Scientist: Which surface does this 88-residue minibinder cover on its target, a winged helix DNA-binding protein from Microbacteriaceae?

The target is: MTPTVPRMDALESRAWLALVATSELLPAALDAQLRADAQLTHFEFMVLSGLMQAEHATMRSTDIASMVNSTLPRLSKVIGKLAARGLVERAENPKDARVTDVRLTSDGRKVLVHSLPGHLELVHELVIDRLDRQQLAALADILEPLVERLDPARRMLDVAPR

The starting binder is: MIRAEEAREFRAAKERLFRLAREGGSPEEFLEAFETMARNPEVFYAVIFNLIQLGWSKEEAEEAVRAYQAGEPEAKEKVLEVARKVLR

Backbone model:
Amino acid sequence: MTPTVPRMDALESRAWLALVATSELLPAALDAQLRADAQLTHFEFMVLSGLMQAEHATMRSTDIASMVNSTLPRLSKVIGKLAARGLVERAENPKDARVTDVRLTSDGRKVLVHSLPGHLELVHELVIDRLDRQQLAALADILEPLVERLDPARRMLDVAPR
Amino acid sequence: MIRAEEAREFRAAKERLFRLAREGGSPEEFLEAFETMARNPEVFYAVIFNLIQLGWSKEEAEEAVRAYQAGEPEAKEKVLEVARKVLR
Repeated sequence: MTPTVPRMDALESRAWLALVATSELLPAALDAQLRADAQLTHFEFMVLSGLMQAEHATMRSTDIASMVNSTLPRLSKVIGKLAARGLVERAENPKDARVTDVRLTSDGRKVLVHSLPGHLELVHELVIDRLDRQQLAALADILEPLVERLDPARRMLDVAPR
Repeated sequence: MIRAEEAREFRAAKERLFRLAREGGSPEEFLEAFETMARNPEVFYAVIFNLIQLGWSKEEAEEAVRAYQAGEPEAKEKVLEVARKVLR
């Protein structure tokens, strides 16, 4: 009887393991640095960053959840924690009372700005500075089709950091 | 709070700044976009946030925006000096 599931050869397994390990380790490292430097999780940092770039620094809770690839219940808990720290505010959406608007406060802007240099330095240390220009181009070429398949609606924040 | 028109202008100017940093441009073009972003004091930290993403130090970005919004006489030249370092 032959197997009915595909097998991976040595190269396929190596590539797959490297991708999986990076996808688990990189967010954890970013999270650890943000917790130490700014008392933010990486998830909270993504929420605040999206709000900073939104029109009027305000987004509907449903749009935030889509942007950070989260469930509404998880996001609601995180928004509550951020609100308790005075970093965001909730309000009823004027067009639909069942929708919550979330706005970045002045204190939220300060915390985000304070945390950004250390965050970018870590991204450079862990990824950007370890690759040459050709490798960076190849990485983008490899990952973009994968992201398109996983997120065809392009829900996640489209940022062009340098 | 800024008006809806001002928010739209801010976003368009931000897009121009990031394009200039990515593709190159004149320091004067950078200054024009910066001025559009920075003219409303209520967006102080939003301007700084975006400048840091373009490679400015936090201290340079804070000083440039503060000096500009305070109307200091050499503020525009401070912006041009940092812009020349970022624009290649």

Colleague: It covers a mostly helical patch, where target M52, L112, V113, L116 and P117 offer nonpolar surface alongside polar Q53 and the loop residues E55 and H56. Binder helix 3 makes most of the contact, helped by helices 1 and 4. All structures and binding changes here are computed, not measured.

Scientist: With that as the baseline, what does the binder mutation A4Y do?

Colleague: A4, in helix 1, grazes target E55 and H56. The variant is a predicted loss. It has no reliable pose, so I can only suggest that tyrosine is too bulky beside that loop.

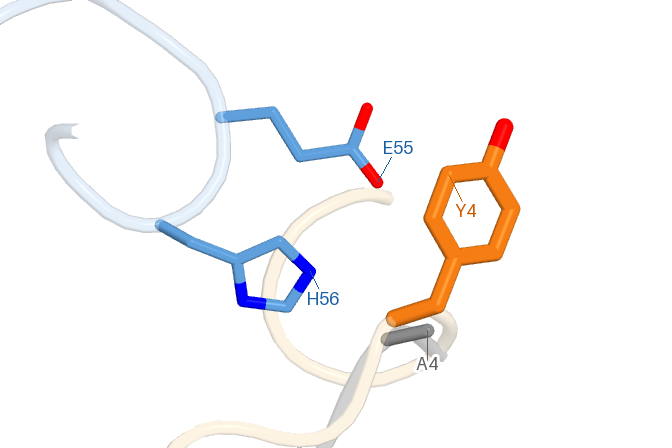
A4Y is overlaid on the earlier pose, with the old side chain gray, the new one orange, and target E55 and H56 blue. The close-ups each come from a single predicted structure, whose polar contacts are dashed; the text counts only contacts that most of the models share.

Scientist: And E62F, in helix 4?

Colleague: E62 just reaches target V113. Phenylalanine is predicted to diminish binding. The binder's placement becomes uncertain, and so marginal a contact doesn't explain why.

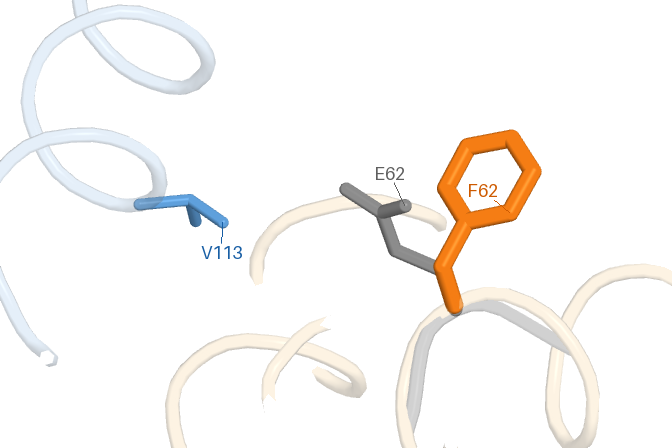
E62F is overlaid on the earlier pose beside target V113.

Scientist: What about I52M?

Colleague: I52, in helix 3, rests against target L116 and P117. This is a predicted loss, with no dependable pose. Flexible methionine may fit there less snugly than branched isoleucine.

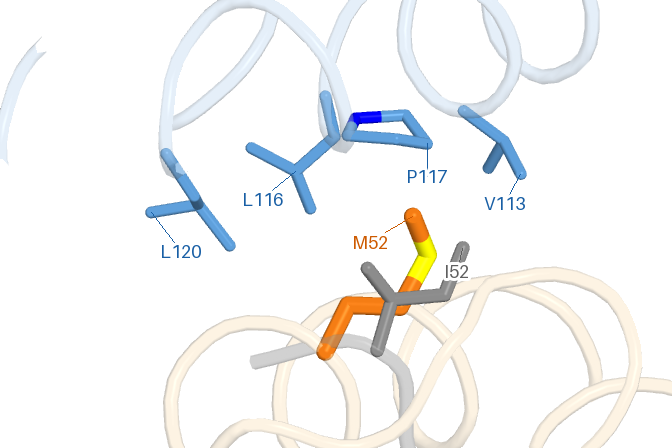
I52M is shown with target V113, L116, P117 and L120.

Scientist: How does F49S fare?

Colleague: F49, also in helix 3, nestles among target S49, M52, Q53, L112 and L116. Serine is predicted to diminish binding. No clear pose emerges, plausibly because a small polar residue leaves that largely nonpolar patch uncovered.

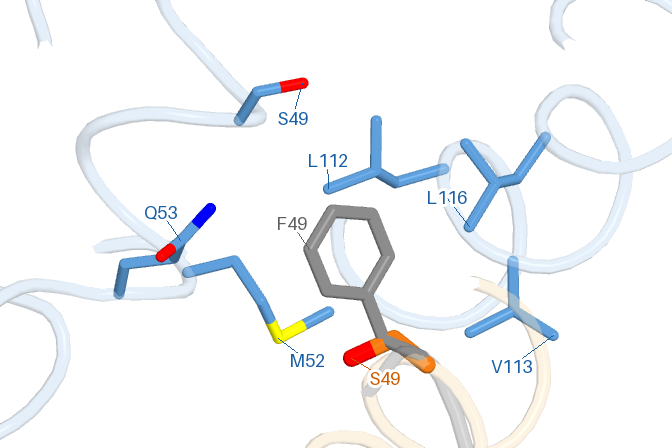
F49S is overlaid on the earlier pose near target M52, L112 and L116.

Scientist: What happens with M1S?

Colleague: M1, in the binder's opening loop, has no consistent target contact. Predicted binding is essentially unchanged, so the baseline stays. Serine finds no steady partner either, though elsewhere binder R22 gains a hydrogen bond to the backbone of target R162.

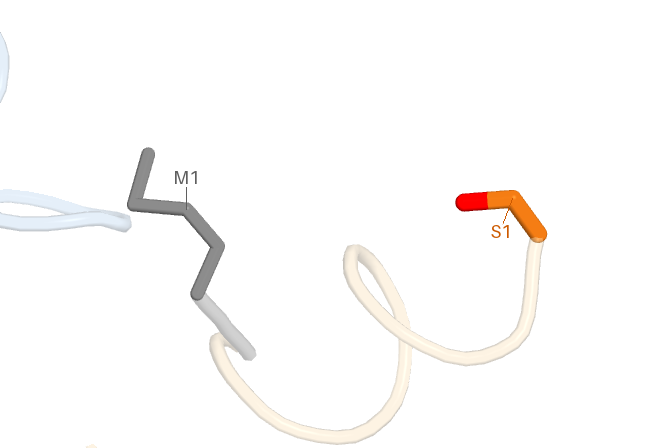
M1S is shown with the old binder overlaid on the new pose.

Scientist: And F49Y?

Colleague: This alters the ring lying against target M52, L112 and L116. The result is a predicted loss. The pose is unresolved, but the site may have no room or partner for the added hydroxyl.

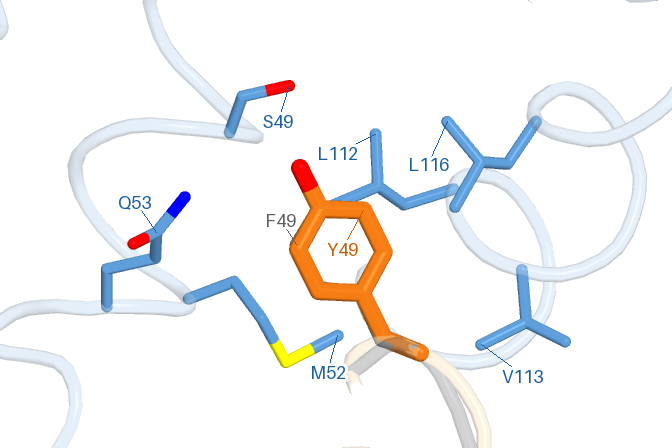
F49Y is overlaid on the earlier pose near target M52, L112 and L116.

Scientist: What about Q53L in the binder's helix 3?

Colleague: That glutamine brushes target Q53, L116, L120, V159 and R162. Leucine brings a predicted gain and joins the baseline. It packs against target L116, probably suiting that nonpolar neighbor better than an amide does. The backbone of binder I2 also gains a hydrogen bond to target H56, while binder K14 loses its bond to target Q53.

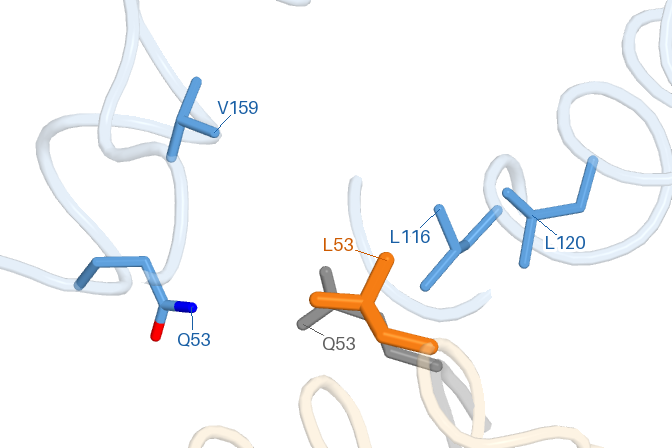
Binder Q53L is shown with target Q53, L116, L120 and V159.

Scientist: How does K14Q compare?

Colleague: K14, in helix 1, now only skims target Q53. The mutation is predicted to diminish binding and leaves no trustworthy pose. Lysine's reach or charge may matter, though its faint contact can't settle that.

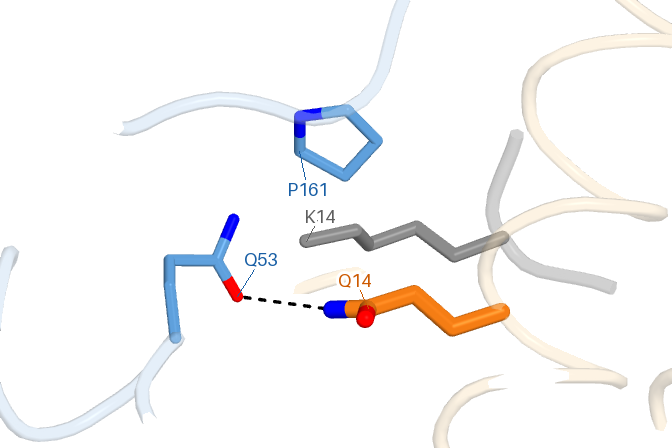
K14Q is shown with target Q53 and P161.

Scientist: What does Y45F do?

Colleague: Y45, in helix 3, lies against target R109, K110 and V113. The predicted loss is large, and the binder can't be placed reliably. Only the hydroxyl is removed, which suggests it matters near those charged residues, although no specific hydrogen bond is evident.

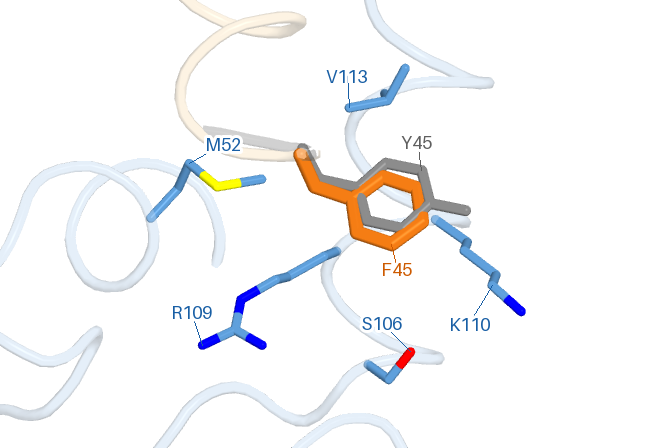
Y45F is overlaid on the earlier pose near target R109, K110 and V113.

Scientist: And K58L?

Colleague: K58, in helix 4, leans on target V113, H114 and P117. Leucine is predicted to boost binding and is carried forward. It packs only against P117, so a nonpolar match to the proline ring may count for more than breadth of contact.

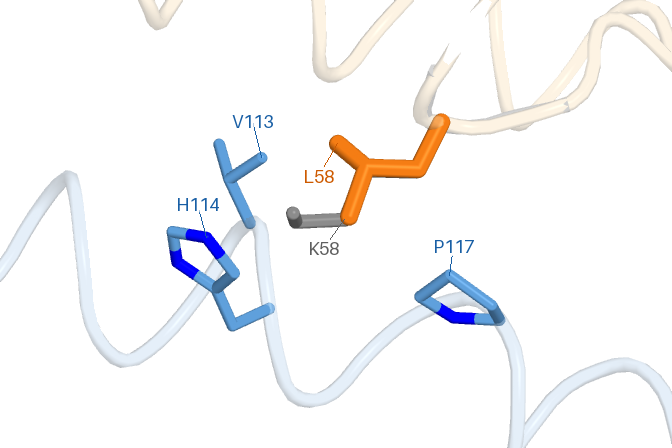
K58L is shown with target V113, H114 and P117.

Scientist: What happens with F49N?

Colleague: In this baseline, F49 contacts target S49, M52, Q53, L112, V113 and L116. Asparagine is predicted to diminish binding sharply. It retains only M52 and L116. Binder M1 and L53 also lose their packing on target H56 and L116, respectively, and binder N50 loses its hydrogen bond to target Q53. The phenyl ring probably seats the surrounding interface.

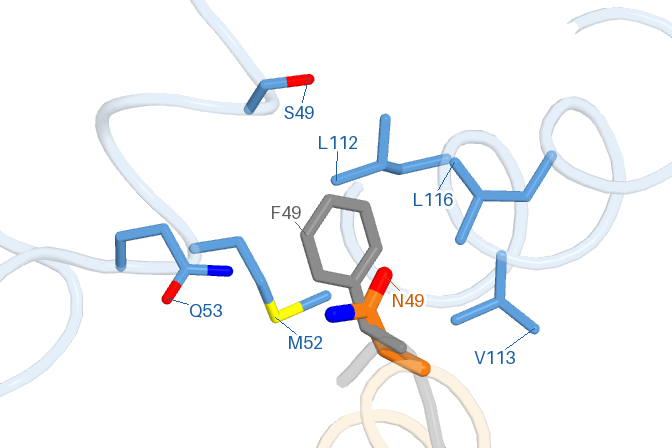
F49N is shown with target S49, M52, Q53, L112, V113 and L116.

Scientist: How about A4D?

Colleague: A4 still sits at the fringe of target E55 and H56. This variant is a predicted gain and becomes the baseline. Aspartate hydrogen-bonds to H56, suggesting that a short polar side chain can engage this loop where bulky tyrosine cannot.

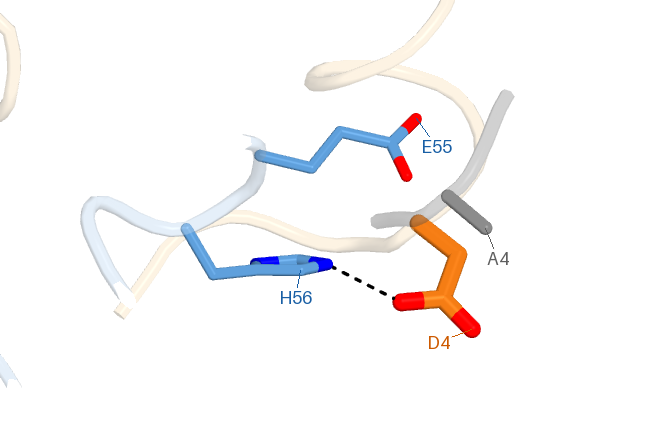
A4D is shown with target E55 and H56.

Scientist: What about R11M and W56I together?

Colleague: Neither R11, in helix 1, nor W56, in a binder loop, touches the target consistently. The pair is predicted to boost binding, and both are kept. M11 lightly contacts target Q53 and E55, while I56 has no steady partner. Binder I52 picks up packing on target P117, binder F49 loses target S49, and binder D4 now lies near the like-charged target E55. These shifts don't clearly explain the result, and neither mutation can take the credit alone.

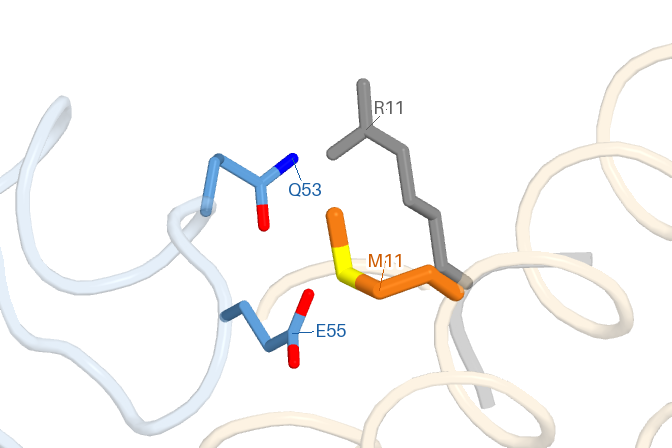
R11M is shown with target Q53 and E55.

Scientist: And Y45A with L53F?

Colleague: Binder Y45 covers target R109, K110 and V113, and binder L53 meets target L116. Together the mutations give a large predicted loss. A45 keeps only R109, while F53 spreads across target L116, L120 and P161. Binder K14 loses a hydrogen bond to the backbone of target Q53. Given Y45F, losing tyrosine is the likelier cause, but the effect of L53F isn't isolated.

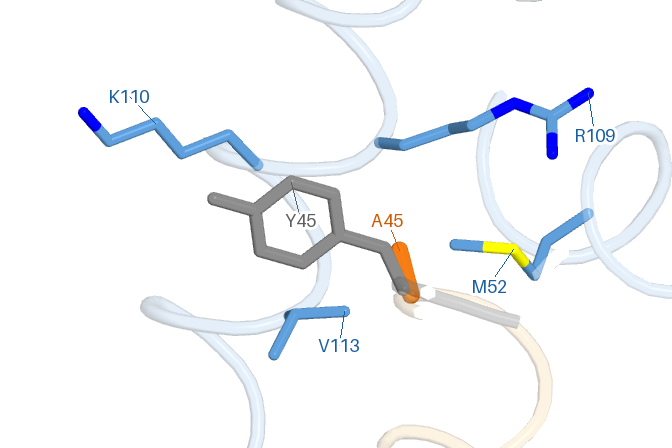
Y45A is shown with target M52, R109, K110 and V113.

Scientist: What does R3S do?

Colleague: R3, in the binder's opening loop, makes glancing contact with target H56. Predicted binding holds about level, and the baseline stays. Serine touches H56 just as lightly, so arginine's length and charge seem to add little.

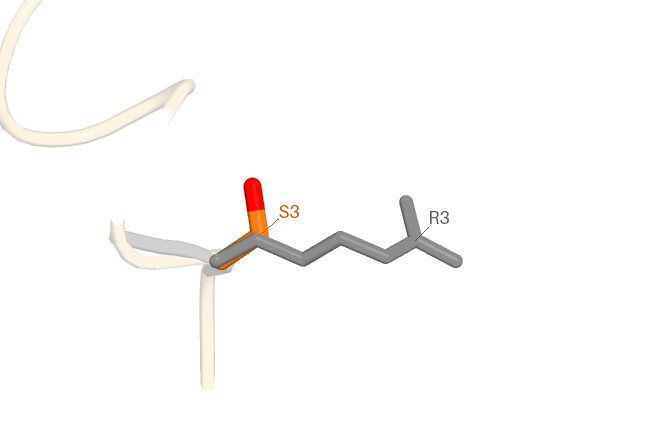
R3S is shown in close-up.

Scientist: Which design ranks best overall?

Colleague: The one carrying A4D, R11M, Q53L, W56I and K58L. It shows a large predicted gain over the start and has a confidently modelled interface.

Its sequence is: MIRDEEAREFMAAKERLFRLAREGGSPEEFLEAFETMARNPEVFYAVIFNLILLGISLEEAEEAVRAYQAGEPEAKEKVLEVARKVLR

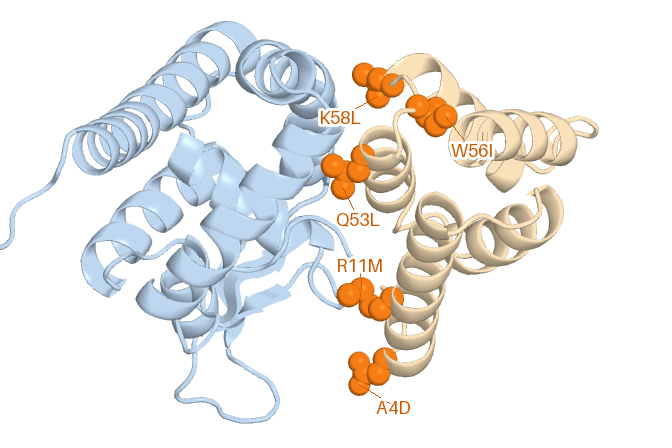
The final complex is shown with the target pale blue, the binder pale orange, and side chains that differ from the start as orange spheres.

Scientist: So what does this target want from a binder?

Colleague: The predictions favor two aromatic anchors on binder helix 3: tyrosine at 45, against target R109, K110 and V113, and phenylalanine at 49, among target M52, Q53, L112, V113 and L116. Beside them, they favor branched nonpolar side chains, with binder I52, L53 and L58 covering target L116 and P117.

On the polar side, the favored design supplies hydrogen bonds, pairing binder D4 with target H56, binder K14 and N50 with target Q53, and binder R22 with the backbone of target R162. Binder F18 adds packing against target P161, while binder M11 and I56 are supported only as a pair.

The predictions argue against small polar residues at binder position 49, tyrosine at 4, glutamine at 14, methionine at 52 and phenylalanine at 62. Nor are the anchors interchangeable: removing the hydroxyl at 45 or adding one at 49 is predicted to diminish binding.